# Minibinder design against potassium transporter TrkA

The binder covers a surface of bacterial TrkA made of β-strands, loops and neighboring helices, where hydrophobic side chains lie among charged ones.

Target sequence: MSHFAVIGLGSFGFHVATGLVKAGHQVVAIDLDEKKVEQIKDQVTQAVIYDAKEKANLPEIIGDEMDAVIVSLGKKIEESILITFYLKEMNIPRIIVKSINEVHGKLLSLIGASDIIYPEKSEAGRLVQKLTSRNLIEHIPLAEEHSIVQFEAPDSFIGKSLKELQLRNKHKVEVIAIKEVVTDKFYVVPEADFKIKPDSALILIGKDSDIAKLKFPKS

Starting binder, the first baseline: MSEREEVRKELREIADELKKIFKKLEDEGKIDLNKGKDGSLFLIVLAELFFNYLEERGLVEKYFDDAVDVLKEEAKKFFEELEEERKKKKR

Here is the predicted structure of the unmutated complex.
């Protein structure tokens, strides 16, 4: 069980706060807008109407022994900077700040933010990936920049061996297994001379940037 | 023992424990590792455990290739052992 504070209850902050409570954690949700606090009050441990720009009472409202504070103020970049500075002075061990601007994100990091997140950019990137990657079945993050994915074999792969495709050498992704959709058959660590059959899915591990570069023409 | 050897040893121990869990689930009839769904679940969970171990220690970039190699080695061994056991039971 961990203790979190969420400052700013727009769409992102609201869902972070309620999600952390559902995961079994204690959450203090903070916003200046009374209506937003009213909306969340029964879904978090404590909800407080407070202007976090006001330094004087912030330590009392957040409390001691906080594991992380999430600052989610969106367009209020000046306020994010100020509040991040206050939280750093309070020795909060992890300060996670939402930003829509990389320049201000760099400043927030210099001030003391532990992590800068860009939810709109991240979501736009996922949408672009879906629209341009016709063969991606499933994408599961393993680390910050690495994932395991299930990738439907495009027509251009059918009949070719893993050796001919050179996925490791040319695309820097590793084929861990191949799954046949119709037969539900599973080939763990297939040999280089394994030839791709129709209706195959490849299980790949690699960097997200390398996986995203896998481009295949229609049919 | 070098850091690389120690990391590979720890990853193999993680794999051994996951193999025990999945073997028990299969023996209980809750999964069928011959099926692509359950086989891919094993690989995904194994990868998640390996990368969680590395990420907690800041070692992802340094030992990514080692983790993938160990994952492939241990997975291949596990599924080969399962296949051999099934052939013996059918006799």
């Amino acid at each position: 069980m961990s203790h979190f504070a969420v400052i700013g209850l727009g769409s992102f902050g609201f869902h972070v706060a309620t999600g952390l409570v559902k995961a079994g954690h204690q959450v203090v949700a903070i916003d200046l807008d009374e209506k937003k606090v009213e909306q969340i009050k029964d879904q978090v441990t404590q909800a407080v109407i407070y202007d976090a720009k006001e330094k004087a009472n912030l330590p009392e409202i957040i409390g001691d022994e906080m594991d992380a504070v999430i600052v989610s103020l969106g367009k209020k970049i000046e306020e994010s900077i100020l509040i991040t500075f206050y939280l750093k002075e309070m020795n909060i061990p992890r300060i996670i700040v939402k930003s829509i601007n990389e320049v201000h994100g760099k400043l927030l990091s210099l001030i003391g933010a532990s992590d800068i997140i860009y939810p709109e950019k991240s979501e736009a990137g996922r949408l672009v990936q879906k629209l341009t990657s016709r063969n991606l079945i499933e994408h599961i993050p393993l680390a910050e920049e690495h994932s395991i994915v299930q990738f439907e074999a495009p027509d251009s792969f059918i009949g070719k061996s893993l050796k001919e495709l050179q996925l490791r050498n040319k695309h820097k992704v590793e084929v861990i297994a191949i799954k046949e959709v119709v037969t539900d058959k599973f080939y763990v660590v297939p040999e280089a001379d394994f030839k791709i059959k129709p209706d195959s899915a490849l299980i790949l591990i690699g960097k997200d940037s390398d996986i995203a570069k896998l481009k295949f023409p229609k049919s | 023992m070098s850091e690389r050897e120690e990391v590979r040893k720890e990853l193999r121990e993680i794999a051994d424990e996951l193999k025990k869990i999945f073997k028990k689930l299969e023996d209980e009839g809750k999964i069928d590792l011959n099926k692509g769904k359950d086989g891919s679940l094993f690989l995904i969970v194994l990868a998640e455990l390996f990368f969680n171990y590395l990420e907690e220690r800041g070692l992802v970039e340094k030992y990514f290739d080692d983790a993938v190699d160990v994952l492939k080695e241990e997975a291949k061994k596990f599924f080969e052992e399962l296949e051999e056991e099934r052939k013996k039971k059918k006799r």

All structures and outcomes here are predicted, not measured, and real binding may differ. Residues belong to the binder unless marked as the target's.

## Trial 1: Glu48Arg + Asp69Gln

Glu48 lies against target Ile140 and Leu142, while Asp69 has no stable contact. Introducing these mutations leaves predicted affinity about unchanged, and the baseline stays. Arg48 trades target Ile140 for His104 and Pro141, hydrogen-bonding to the latter's backbone, so gains and losses may cancel.

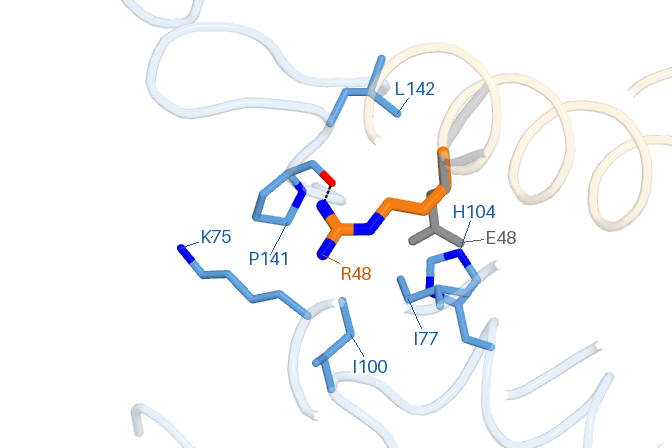
Glu48Arg, old binder overlaid on the new pose: old side chain gray, new orange, and target residues including His104 and Pro141 blue. Here and below, any dashes link polar atoms that lie close in one sampled model; a bond that most other predictions lack is treated as absent in the text.

## Trial 2: Ile44Leu + Glu48Ala + Phe51Lys

The original residues together cover target Ile140, Leu142 and Ile148. The variant's predicted affinity is far lower than the baseline's. It cannot be placed reliably, perhaps because a short alanine and a charged lysine cover these hydrophobic strands poorly.

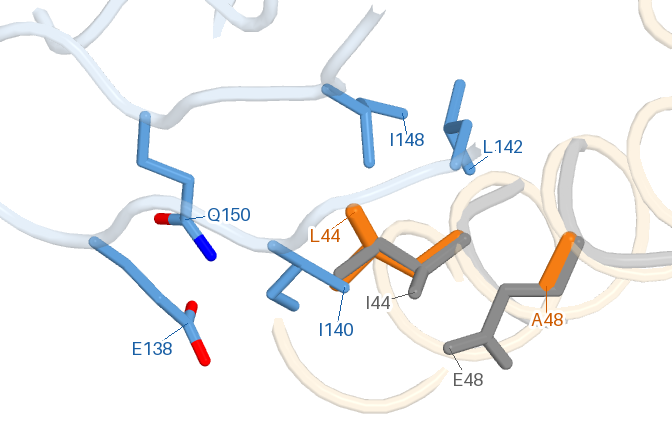
Ile44Leu + Glu48Ala overlaid on the baseline pose, near target Ile140, Leu142 and Ile148.

## Trial 3: Leu43Tyr + Glu55His + Glu61Thr + Lys76Phe

Leu43 touches target Ile176 and Phe186, Glu55 touches target Ala143, Glu61 sits near target Glu145, and Lys76 pairs with target Glu191. Incorporating these mutations is expected to reduce affinity. The pose becomes uncertain; crowding at position 43 or removing the salt bridge could contribute.

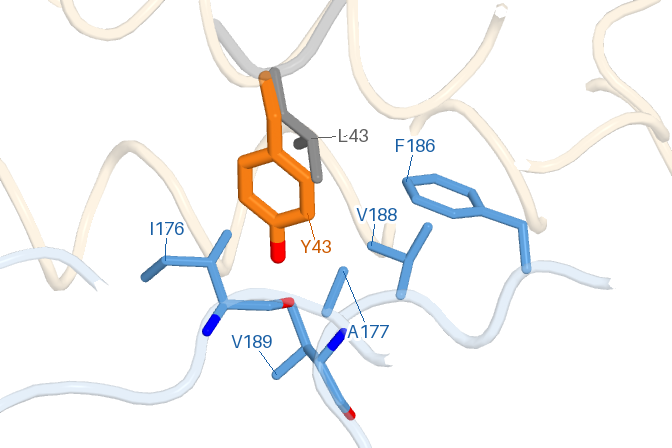
Leu43Tyr overlaid on the baseline pose, near target Ile176 and Phe186.

## Trial 4: Glu61His + Lys72Trp

Glu61 neighbors target Glu145, while Lys72 lies across target Ile176 and Val189 and forms a salt bridge with target Glu174. Modeling suggests that the mutated binder loses much affinity. No dependable pose emerges, possibly because tryptophan adds bulk and cannot pair with the acid.

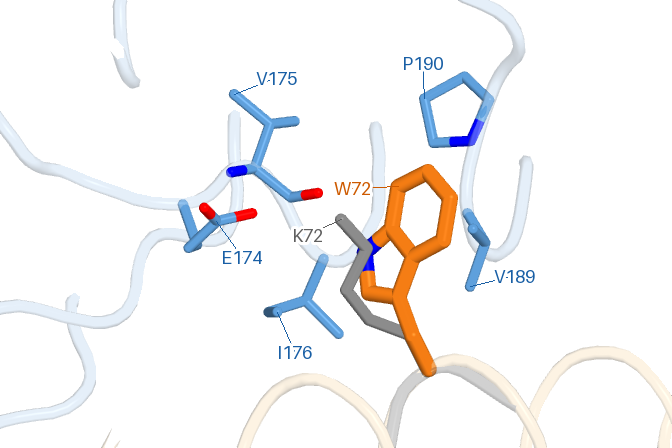
Lys72Trp overlaid on the baseline pose, near target Glu174, Ile176 and Val189.

## Trial 5: Glu55Thr + Val60Phe + Lys76Arg + Phe79Met

Glu55 and Val60 meet target Ala143, Lys76 pairs with target Glu191, and Phe79 covers target Phe186 and Val188. Introducing these mutations decreases predicted affinity. Phe60 adds target Glu144, but Thr55 only grazes that loop, Arg76 lacks the salt bridge, and Met79 misses target Phe186. These losses probably outweigh the gain.

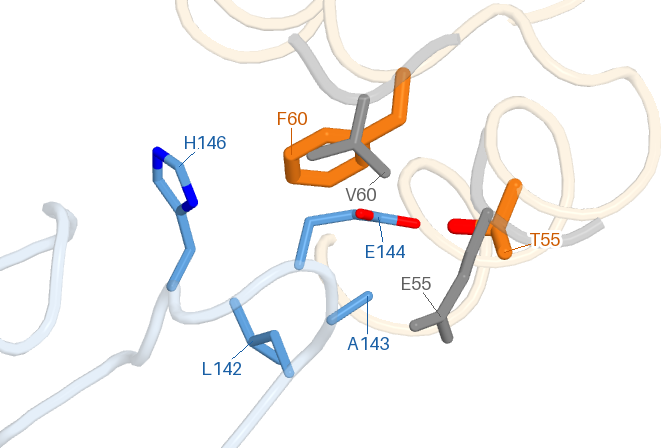
Val60Phe + Glu55Thr beside target Ala143, Glu144 and His146.

## Trial 6: Glu26Leu + Gly36Pro + Phe64Tyr + Arg91Gln

Gly36 hydrogen-bonds through its backbone to target Asp184, and Phe64 touches target His146 and Ile205. Glu26 and Arg91 have no lasting contacts. Predicted affinity is higher than the baseline's, and this variant becomes the baseline.

Pro36 exchanges the hydrogen bonds for packing against target Lys179, Asp184, Lys185 and Phe186, while Lys35 gains a salt bridge to target Asp184. Tyr64 keeps only target His146. Proline may help by stiffening the start of helix 2, though its effect is not isolated.

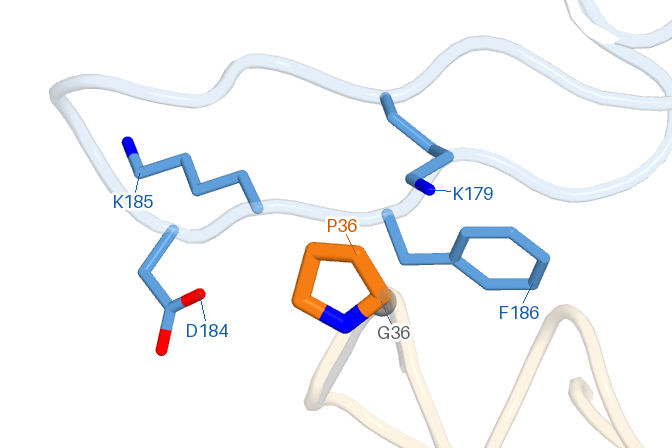
Gly36Pro, old binder overlaid on the new pose, near target Lys179, Asp184 and Phe186.

## Trial 7: Lys24Ala + Asn52Ile

Neither original residue consistently touches the target. Incorporating these mutations is not expected to alter affinity appreciably, and the baseline stays. The replacements also find no steady partner, which likely explains the tolerance.

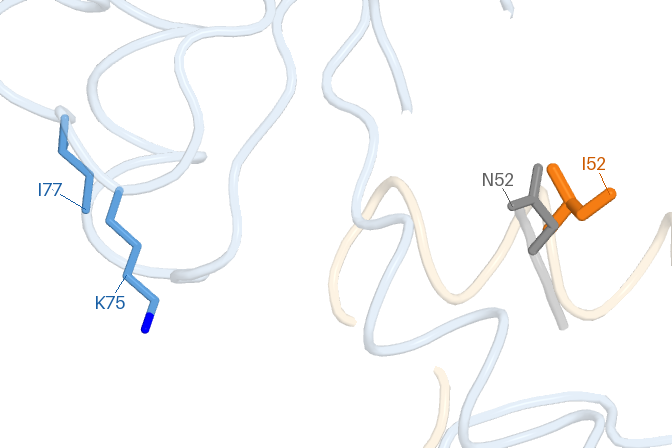
Asn52Ile near target Lys75 and Ile77.

## Trial 8: Val45Glu + Val60Gly

Val45 touches target Leu107, and Val60 touches target Ala143 and His146. Modeling suggests that the binder retains about the same affinity, and neither mutation is kept. Glu45 holds its contact and adds a hydrogen bond to the target's His104 backbone, perhaps offsetting the packing lost with Gly60.

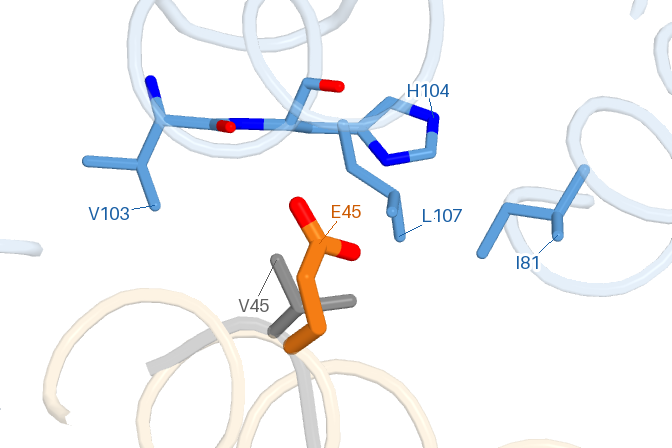
Val45Glu beside target His104 and Leu107.

## Trial 9: Pro36Glu + Lys37Asp + Phe51Ile + Val60Pro

Pro36 rests against target Asp184 and its neighbors, and Lys37 grazes target Lys106. Phe51 and Val60 together cover target Leu142, Ala143, His146 and Ile205. Introducing these mutations greatly decreases predicted affinity. Placement is unreliable; charge repulsion at 36, the missing ring at 51 and proline in helix 3 are possible causes.

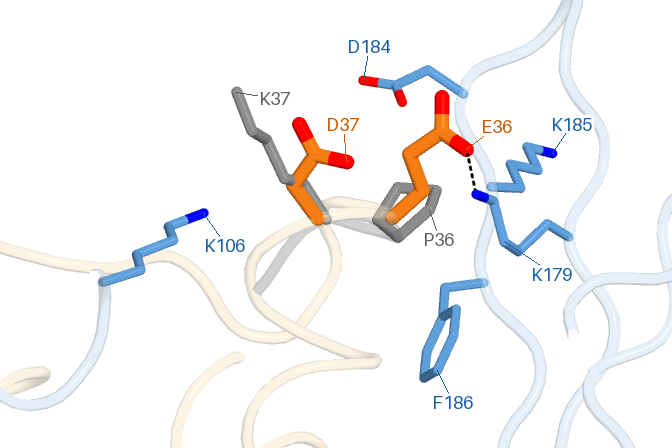
Pro36Glu + Lys37Asp near target Lys106, Lys179 and Asp184.

## Trial 10: Ile14Arg + Phe51Asp + Glu55Met + Val60Thr

Ile14 has no stable contact, Phe51 touches target Leu142, His146 and Ile205, and Glu55 and Val60 meet target Ala143. Computed affinity is far lower than the baseline's. No clear pose results, plausibly because aspartate is costly to bury against hydrophobic side chains.

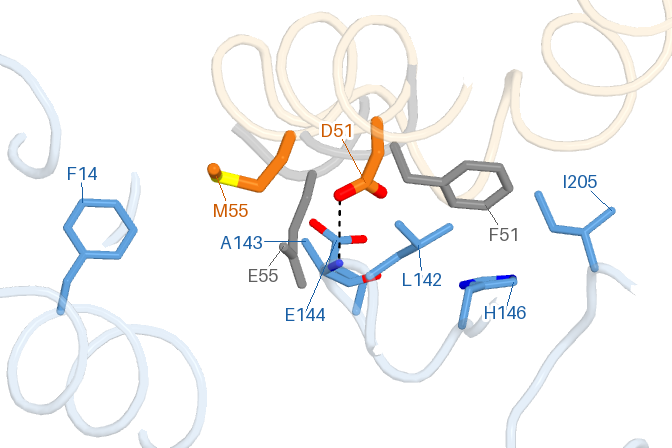
Phe51Asp + Glu55Met near target Leu142, Ala143 and Ile205.

## Trial 11: Lys37Asp + Gly39Ala + Glu48Met

All three original residues make only glancing contact: Lys37 with target Lys106, Gly39 with target Phe186, and Glu48 with target Val103, Ile140 and Leu142. Incorporating these mutations is expected to boost affinity, and the variant becomes the baseline.

Asp37 forms a salt bridge with target Lys179, and Ala39 rests on target Phe186. Met48 nestles among target Ile77, Ile100, Val103, His104, Ile140 and Leu142, a largely hydrophobic site that should suit its flexible, uncharged chain. Any of these may contribute. Elsewhere, Asn52 gains a hydrogen bond to the target's Lys75 backbone, while Lys35 loses its salt bridge.

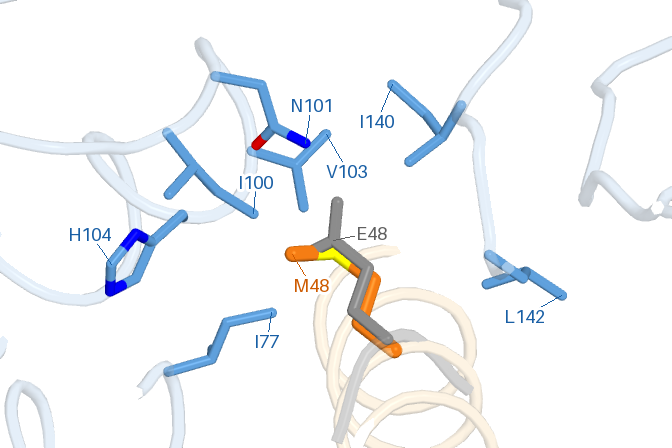
Glu48Met among target Ile77, Val103, Ile140 and Leu142.

## Trial 12: Glu61Tyr + Val68Ile

Glu61 sits near the like-charged target Glu145, and Val68 touches target Glu174. Modeling suggests that the binder gains affinity, and both mutations join the baseline. Tyr61 hydrogen-bonds to target Glu145 and lies against target His146 and Lys207, while the larger Ile68 also reaches target Ile205. Relieved repulsion and added packing may both help.

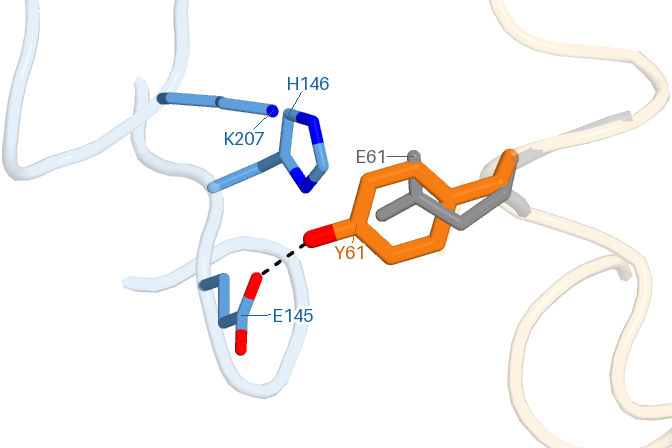
Glu61Tyr beside target Glu145, His146 and Lys207.

## Trial 13: Asp38Gly + Leu49Lys + Glu55Trp + Leu71Pro

Asp38 has no steady partner. Leu49 touches target Ile77 and Glu78, Glu55 meets target Ala143 and Glu144, and Leu71 touches target Ile176. Introducing these mutations sharply decreases predicted affinity. The pose is unresolved, perhaps because glycine and proline destabilize helices 2 and 3.

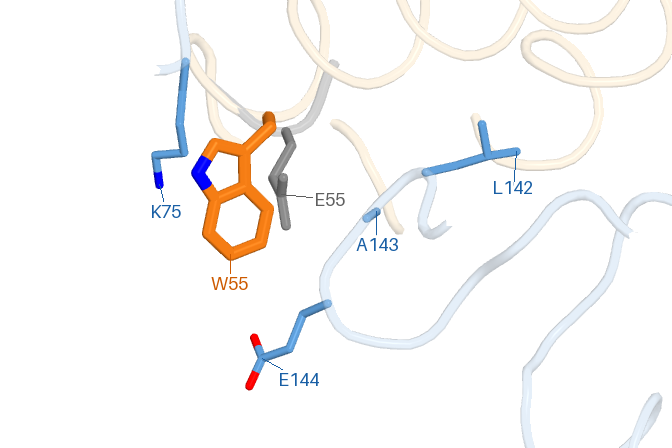
Glu55Trp overlaid on the baseline pose, near target Ala143 and Glu144.

## Trial 14: Lys24Tyr + Lys30Ser + Phe51Leu + Glu55Lys

Lys24 touches target Phe85, and Phe51 touches target Leu142 and His146. Lys30 and Glu55 hydrogen-bond to the target backbone at Leu110 and Glu144, respectively. Predicted affinity is far lower than the baseline's. Tyr24 and Leu51 keep the same partners, but both hydrogen bonds disappear and Leu43, Met48 and Val60 lose packing. This apparently outweighs new salt bridges to target Arg168.

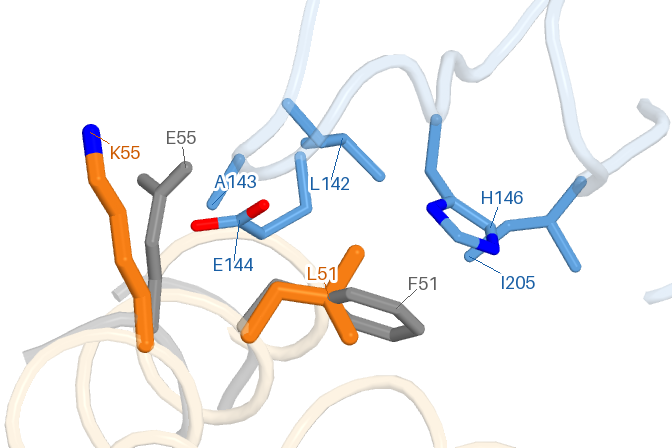
Phe51Leu + Glu55Lys beside target Leu142, Glu144 and His146.

## Trial 15: Leu25Phe + Asn52Gln + Phe79Leu

Leu25 touches target Leu110, Asn52 meets target Lys75 and Ile77, and Phe79 covers target Phe186 and Val188. Incorporating these mutations is expected to reduce affinity greatly. Phe25 and Gln52 gain contacts, whereas Leu79 loses target Phe186 and Ile21 loses target Phe85 and Ile111. These mixed changes do not readily explain so large a drop.

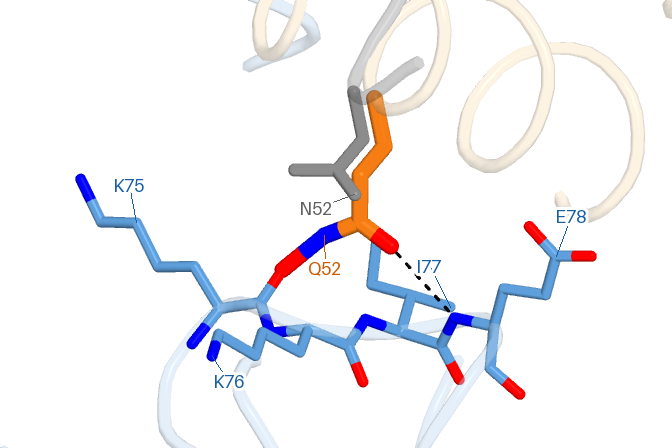
Asn52Gln beside target Lys75, Lys76 and Ile77.

## Trial 16: Ala39Gln + Leu49Phe + Phe51Gln + Val60Ala

Ala39 touches target Phe186, and Leu49 touches target Ile77 and Glu78. Phe51 and Val60 together cover target Leu142, Ala143 and His146. Modeling suggests a large loss of affinity. No trustworthy pose remains; crowding at 39 and 49 or poorer hydrophobic coverage at 51 could be responsible.

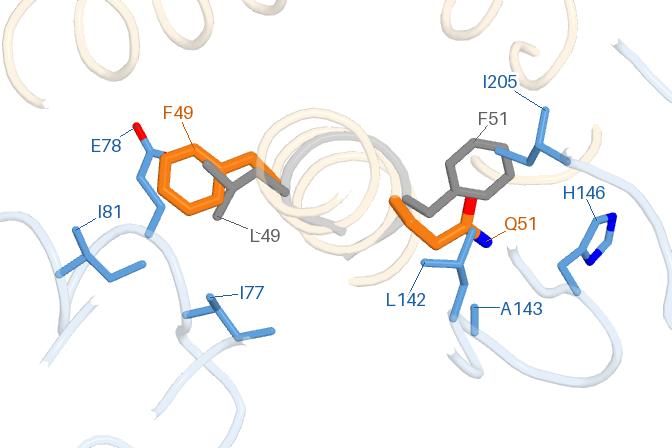
Leu49Phe + Phe51Gln near target Ile77, Leu142 and His146.

## What TrkA wants from a binder

The best design comes from trial 12 and is predicted to bind far better than the start. It carries Glu26Leu + Gly36Pro + Lys37Asp + Gly39Ala + Glu48Met + Glu61Tyr + Phe64Tyr + Val68Ile + Arg91Gln.

Final sequence: MSEREEVRKELREIADELKKIFKKLLDEGKIDLNKPDDASLFLIVLAMLFFNYLEERGLVYKYYDDAIDVLKEEAKKFFEELEEERKKKKQ

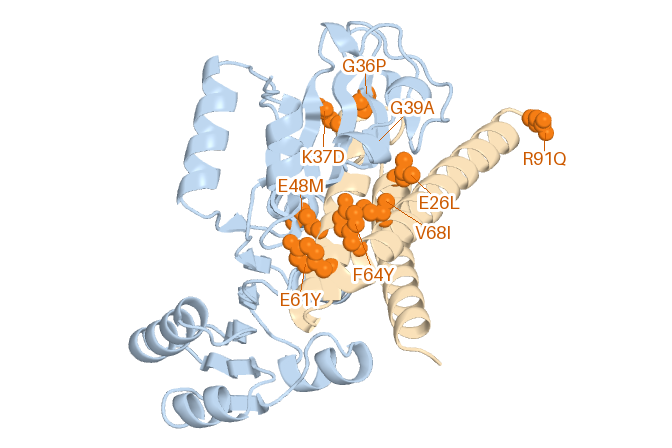
The final complex, with the target pale blue, the binder pale orange and mutated side chains as orange spheres.

The predictions favor a hydrophobic face over the target's strands, built from Leu43, Ile44, Met48, Ile68 and Leu71, with aromatic rings at 51, 64 and 79. Ile21, Leu25 and Leu49 cover the target's helices. At the edges, they favor compact Pro36 and Ala39 against target Phe186, tyrosine at 61 beside target Glu145, and complementary charges: Asp37, Lys72 and Lys76 opposite target Lys179, Glu174 and Glu191, respectively.

They disfavor proline in helix 3 and replacing Phe51, Glu55, Lys72, Lys76 or Phe79. Every such variant has lower predicted affinity, although each also carries other mutations, so no single cause is established.